A binder to this DinB superfamily protein from Corynebacterium faces a chemically mixed surface. Aromatic side chains lie among acidic and basic ones across several helices and loops, so covering a nonpolar patch also means approaching a charge.

Target sequence: MNTTAFITDLADRAEFSLNQIRDFTPAEFNAHPQMHPNSAAWLLWHTGREMDAQLAALSDHEEVWTAEGFQKRFGLGELGDSFGYGHSQDEARSIQIEDQQGLTEYVRATIAEVKKRADQWEKKDWEEVIDTYNGEDITRAVRVTSLLIDAIEHLAQVNYIAGCKDFG

Starting minibinder, 78 residues: SALAFYRFQRILQTVSPELTKRFREVLREIFRKLILTSSKAEEIAREHFNDEETEKLLQMFSLIRDGHGSEFLEWFQQ

The two are predicted to dock like this:
Amino acid sequence: MNTTAFITDLADRAEFSLNQIRDFTPAEFNAHPQMHPNSAAWLLWHTGREMDAQLAALSDHEEVWTAEGFQKRFGLGELGDSFGYGHSQDEARSIQIEDQQGLTEYVRATIAEVKKRADQWEKKDWEEVIDTYNGEDITRAVRVTSLLIDAIEHLAQVNYIAGCKDFG
Amino acid sequence: SALAFYRFQRILQTVSPELTKRFREVLREIFRKLILTSSKAEEIAREHFNDEETEKLLQMFSLIRDGHGSEFLEWFQQ
């Protein structure tokens, strides 16, 4: 299996996890189970944002967030235009989104963008060192693998919340 | 990953609580600005920290960016 095929398989697994998420009520979607600052809405938003921002930075292209109108659709301001790493507890709690279908569309579009970029990359592109610190080389393949693993983990967290019976 | 967060904690064991708090605030700034390369992160870190501290911060940055996992989110949310 070449790198493109492997990355596409990971992206397909992320999309499968996304498609397993049931419909929440808006109250469930924005609830904080066990007072955790990361709601299902936050996690789904973060999932899309972390893939989109990291892929855009890697390929120097416009994010799906802005290019496909999701930024304007959700209108979350400066906190929503970031991607969640560095949120304080209060900042994470301030992210509230009633439009689960819109977020699902956004995450699906970002997964599709990952697959589109992966299809354009050949072996030499995957092996390209895109960051170096302390003599440690980070390749494009490693970075793209990392962003997909993060997405799969967060989608699993959303699906776990979907099975919970106590939202507070 | 759990391994990435374990390595992150090992670095934190080498710094004071005061420096940990300063590291957290600078790392928040870096990620909020969508700074995702070590060279750009280093530019910010050097405004706040000496060489040894900057080296540690950039290792932490790389572990967060590439290691992911809810433990890093929780660390920020303290």

Binder F31, I64, L73 and F76 initially gather around target Y85, while binder helix 4 runs past target Y133 and R143. All structures and binding outcomes here come from computation, and none has been measured. Each design is compared with its parent, the best design up to that point. Edited positions always belong to the binder.

## Design 1: Q77R

In helix 5, Q77 rests against target P37 and Q89 and hydrogen-bonds to target N38. Swapped into the parent, Q77R is predicted to impair binding. Arginine keeps those contacts and adds target S88, although distant binder E55 loses its backbone hydrogen bond to target Y133. The local contacts do not explain the decline.

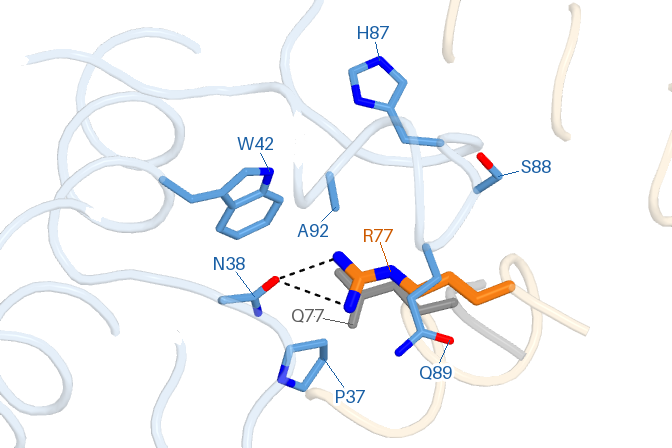
Q77R near target P37, N38 and Q89, with the old side chain gray, the new one orange and target residues blue. Here and below, any dashes link polar atoms that lie close in one sampled model; only those that persist from model to model count as bonds in the text.

## Design 2: L58A

L58, in helix 4, lies against target Y133. If L58A is tested, it is expected to come out far behind the parent. No reliable bound arrangement emerges, plausibly because alanine is too short to cover the tyrosine ring or support the helix's packing.

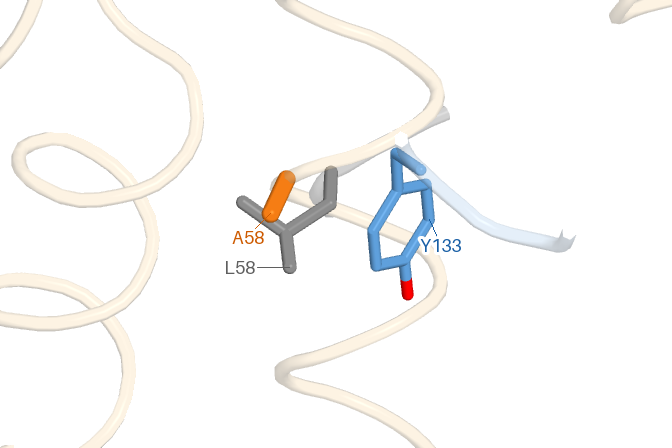
L58A beside target Y133, with the variant laid onto the parent's pose.

## Design 3: R28N, L36F, F76E

R28 in helix 2 hydrogen-bonds to the backbone of target G86, loop residue L36 touches target Q54, A57 and F83, and F76 in helix 5 meets target Y85 and G86. With R28N, L36F and F76E, the modelled binder may well bind much less avidly. Its placement becomes uncertain. A shortened hydrogen-bond donor, crowding or a charge beside the tyrosine could each be responsible.

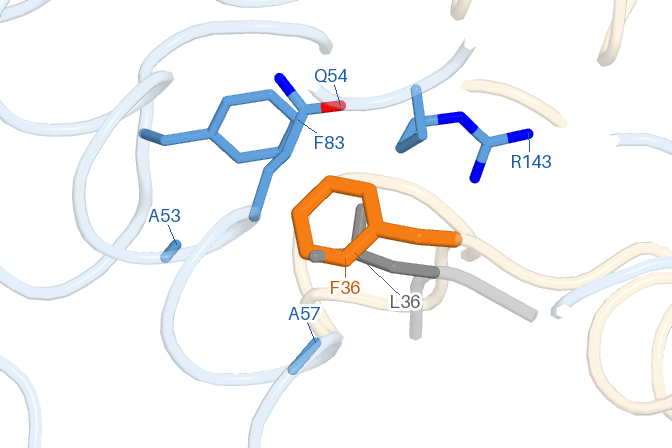
L36F among target A53, Q54, A57 and F83.

## Design 4: L73Q

L73, in helix 5, nestles against target W42 and Y85. According to the prediction, the L73Q variant binds far worse than the parent. It yields no dependable complex, which suggests that a polar amide is a poor substitute for leucine against these rings.

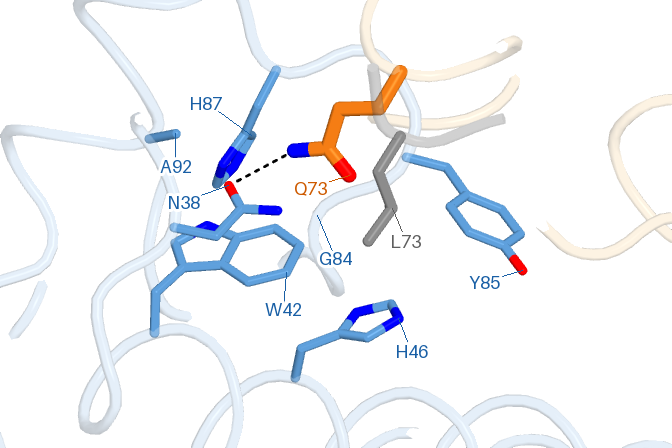
L73Q near target W42, H46 and Y85.

## Design 5: R65Q

R65, in helix 4, forms a salt bridge with target D131 but also presses against the positively charged target R143. What R65Q produces is tighter predicted binding. Glutamine gives up the bridge and still touches R143, so relief of repulsion probably outweighs the lost attraction here. This design becomes the parent.

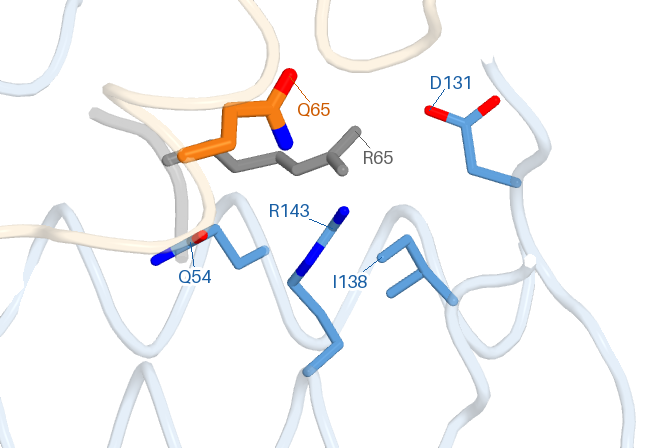
R65Q with target D131 and R143.

## Design 6: L34K, Q59V

Loop residue L34 contacts target S82 and F83, and Q59 in helix 4 contacts target Y133. Introduced together, L34K and Q59V boost computed binding. Lysine keeps both neighbours and forms a salt bridge with target E63, despite the like charge of target R49 nearby, while valine meets target N134. Lysine's hydrocarbon stem and charged tip may suit this mixed patch, but neither edit is isolated. Both are carried forward.

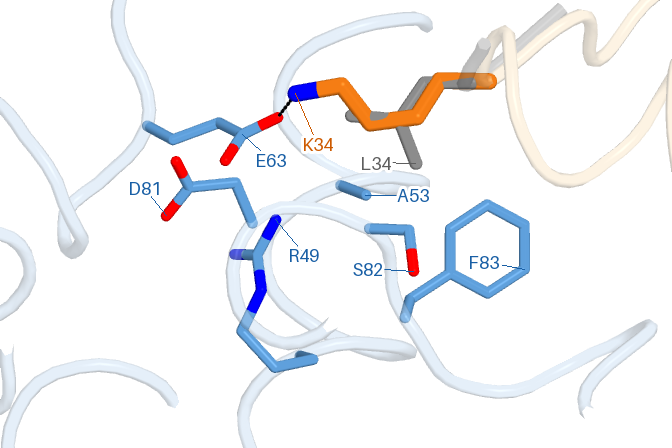
L34K among target R49, E63, S82 and F83.

## Design 7: F31M, L73R

F31, in helix 2, sits against target F83 and Y85, while L73 touches target W42, H46 and Y85. The F31M and L73R pair is expected to fall behind the parent. Methionine retains both partners. Arginine leaves H46 and Y85 and hydrogen-bonds to target N38, H154 and Q157. These bonds may not repay the lost packing, though removing the phenylalanine ring could also matter.

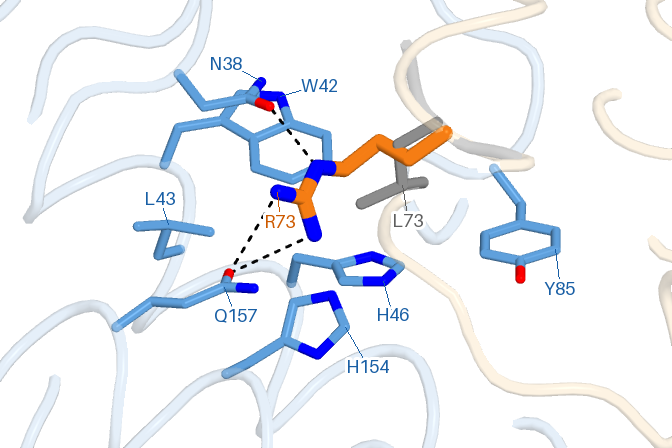
L73R with target N38, W42, Y85, H154 and Q157.

## Design 8: S62V, D66E, Q77I

In helix 4, S62 touches target Y133, and D66 pairs with target R143 and hydrogen-bonds through its backbone to target S146. Q77 still bonds to target N38. With S62V, D66E and Q77I, the binder is predicted to bind far less avidly. Valine and glutamate keep their partners and add target I138, but isoleucine moves to target Y85, and binder L73 loses target W42. A disturbed helix 5 is one possible cause, traceable to no single edit.

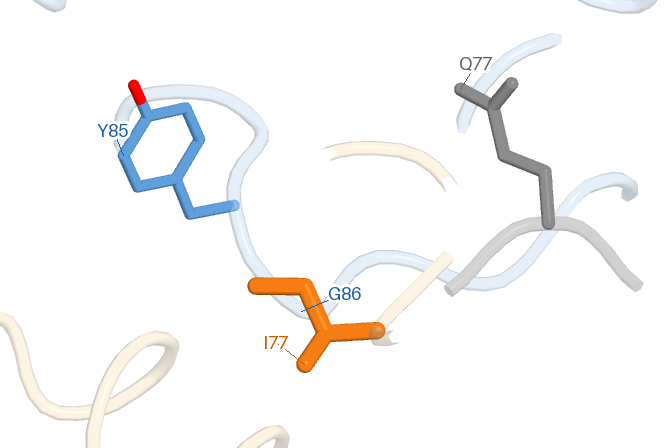
Q77I near target Y85 and G86, with the old binder laid onto the new pose.

## Design 9: R28E, K34R, F61T

R28 bonds to the backbone of target G86, K34 pairs with target E63, and F61 in helix 4 has no persistent target contact. The variant carrying R28E, K34R and F61T is computed to bind far worse than the parent. Glutamate loses the backbone bond, whereas arginine keeps the salt bridge and adds a bond to the backbone of target D81. Threonine remains unengaged. The cost may lie in the lost bond or in poorer internal packing without F61.

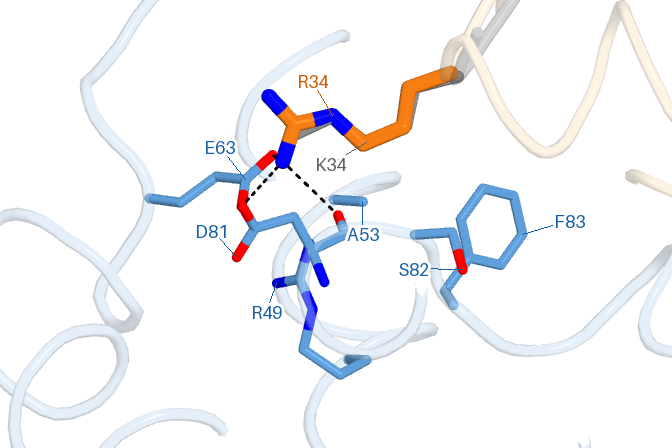
K34R near target R49, E63 and D81.

## Design 10: S38D, Q65R, F76I

S38, in helix 3, hydrogen-bonds to target D131, Q65 touches target R143, and F76 touches target G86. What S38D, Q65R and F76I produce is much weaker predicted binding. Isoleucine meets target Y85 and arginine regains its bridge to D131, but aspartate now faces D131 and arginine faces R143. These like-charge pairings probably contribute, as may the loss of binder R28's bond to G86.

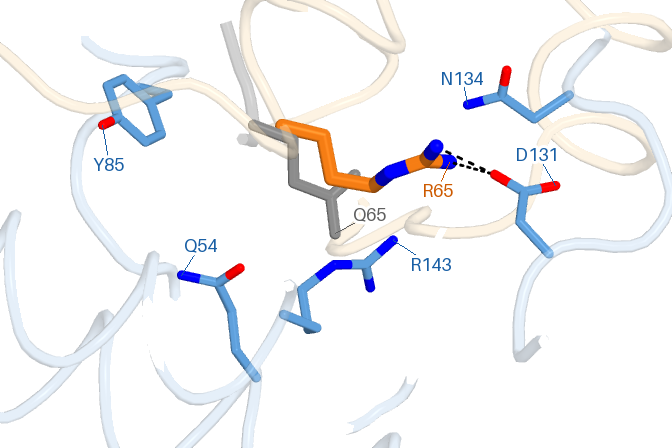
Q65R with target Q54, D131 and R143.

## Design 11: H68L

Loop residue H68 lies against target S146, I149 and D150 and hydrogen-bonds to target E153. Placed in the parent, H68L leaves predicted binding about the same. Leucine gives up I149 and E153 but reaches target Y85, so nonpolar contact may offset the lost bond. The parent is retained.

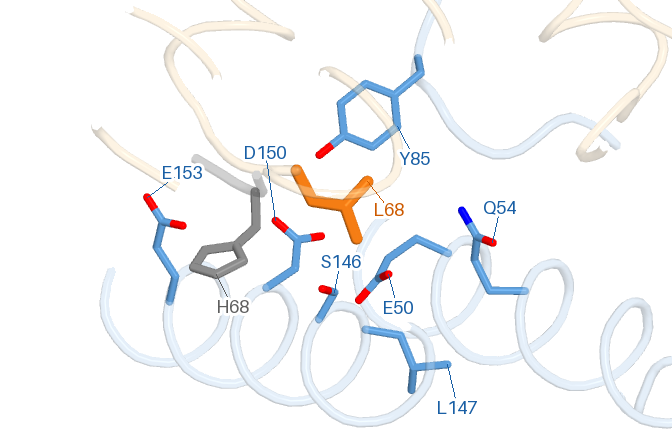
H68L among target Y85, S146, D150 and E153.

## Design 12: S70L

S70, in helix 5, hydrogen-bonds to target Q157. If tested, S70L is expected to come out roughly level with the parent. Leucine leans on the same glutamine, apparently an even exchange of hydrogen bonding for packing, and the edit is not kept.

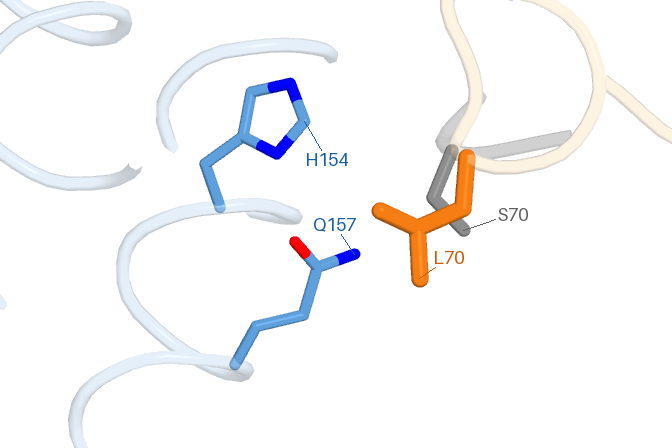
S70L beside target H154 and Q157.

## Design 13: S38Q, E43K, H68L

S38 and H68 hydrogen-bond to target D131 and E153 respectively, while E43 in helix 3 has no lasting target contact. With S38Q, E43K and H68L, the modelled binder may well bind more avidly. Glutamine only grazes target D131 and T132, lysine finds no steady partner, and leucine contacts target Y85, S146, L147 and D150. Binder S62 now bonds to D131, and binder L63 reaches target Y133. Since H68L alone is neutral, the gain seems to need at least one helix 3 edit. All three pass into the new parent.

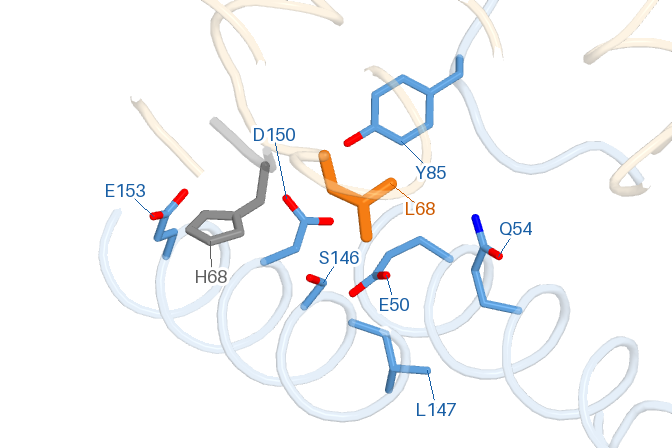
H68L with target Y85, S146, L147 and D150.

## Design 14: Q65R, D66N

Q65 now only brushes target Q54, R143 and S146, while D66 hydrogen-bonds to target Y133 and S146. According to the prediction, the Q65R and D66N variant binds much as the parent does. Arginine bonds to Q54 and asparagine to R143, which may balance the renewed repulsion between the arginines. Neither edit is kept.

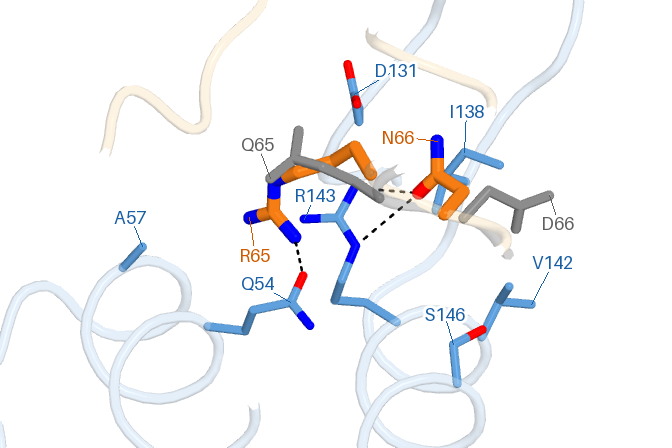
D66N and Q65R near target Q54, I138, R143 and S146.

## Design 15: F31L, I64V

F31 contacts target F83 and Y85, and I64 in helix 4 also meets Y85. What F31L and I64V produce is far weaker computed binding. The binder cannot be placed reliably. Both side chains remain nonpolar but shrink, suggesting that size and shape matter at one or both positions.

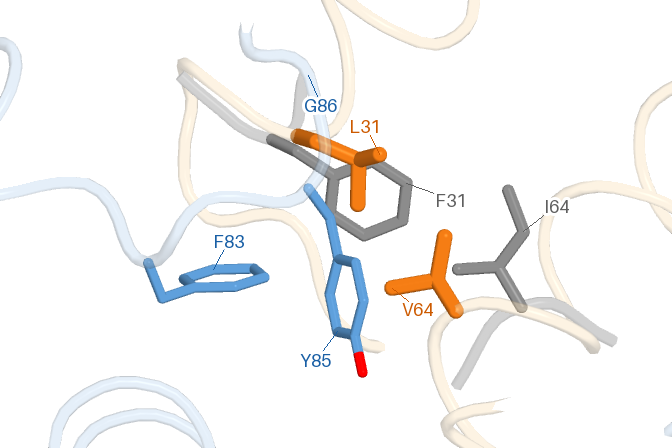
F31L and I64V beside target F83, Y85 and G86.

## Design 16: Q65R, L73Q

Q65 lightly contacts target Q54, R143 and S146, and L73 sits against target W42, H46 and Y85. Swapped into the parent, Q65R and L73Q are predicted to impair binding. Arginine bridges to target D131 but again approaches R143, while glutamine keeps W42 and Y85 and loses H46. Repulsion and a polar group against the rings may both contribute.

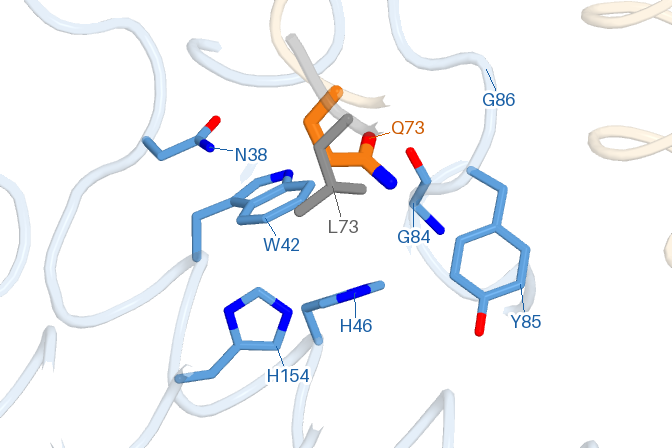
L73Q among target W42, H46 and Y85.

## What the predictions favor

Design 13 is the best overall, with far better predicted binding than the start. It carries L34K, S38Q, E43K, Q59V, R65Q and H68L.

Final sequence: SALAFYRFQRILQTVSPELTKRFREVLREIFRKKILTQSKAEKIAREHFNDEETEKLLVMFSLIQDGLGSEFLEWFQQ

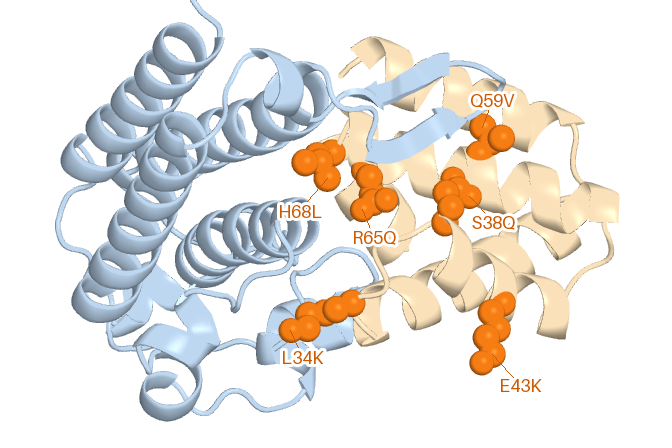
The final complex, with the target pale blue, the binder pale orange and side chains that differ from the start as orange spheres.

The predictions favor substantial nonpolar side chains against the target's aromatic residues. Single edits support leucine at binder position 73, against target W42 and Y85, and at position 58, initially against target Y133. Combined edits suggest keeping binder F31, I64 and F76 around target Y85, and binder R28 as a donor to the backbone of target G86.

Near the target's charges, the predictions favor neutral glutamine at binder position 65 and, less certainly, lysine at 34 facing target E63. Glutamine is preferred to arginine at 77, while 68 and 70 accept either leucine or their original polar residues. The changes to avoid are smaller or more polar side chains against the rings and uncompensated like charges beside target D131 or R143. An added hydrogen bond or salt bridge does not by itself ensure better predicted binding.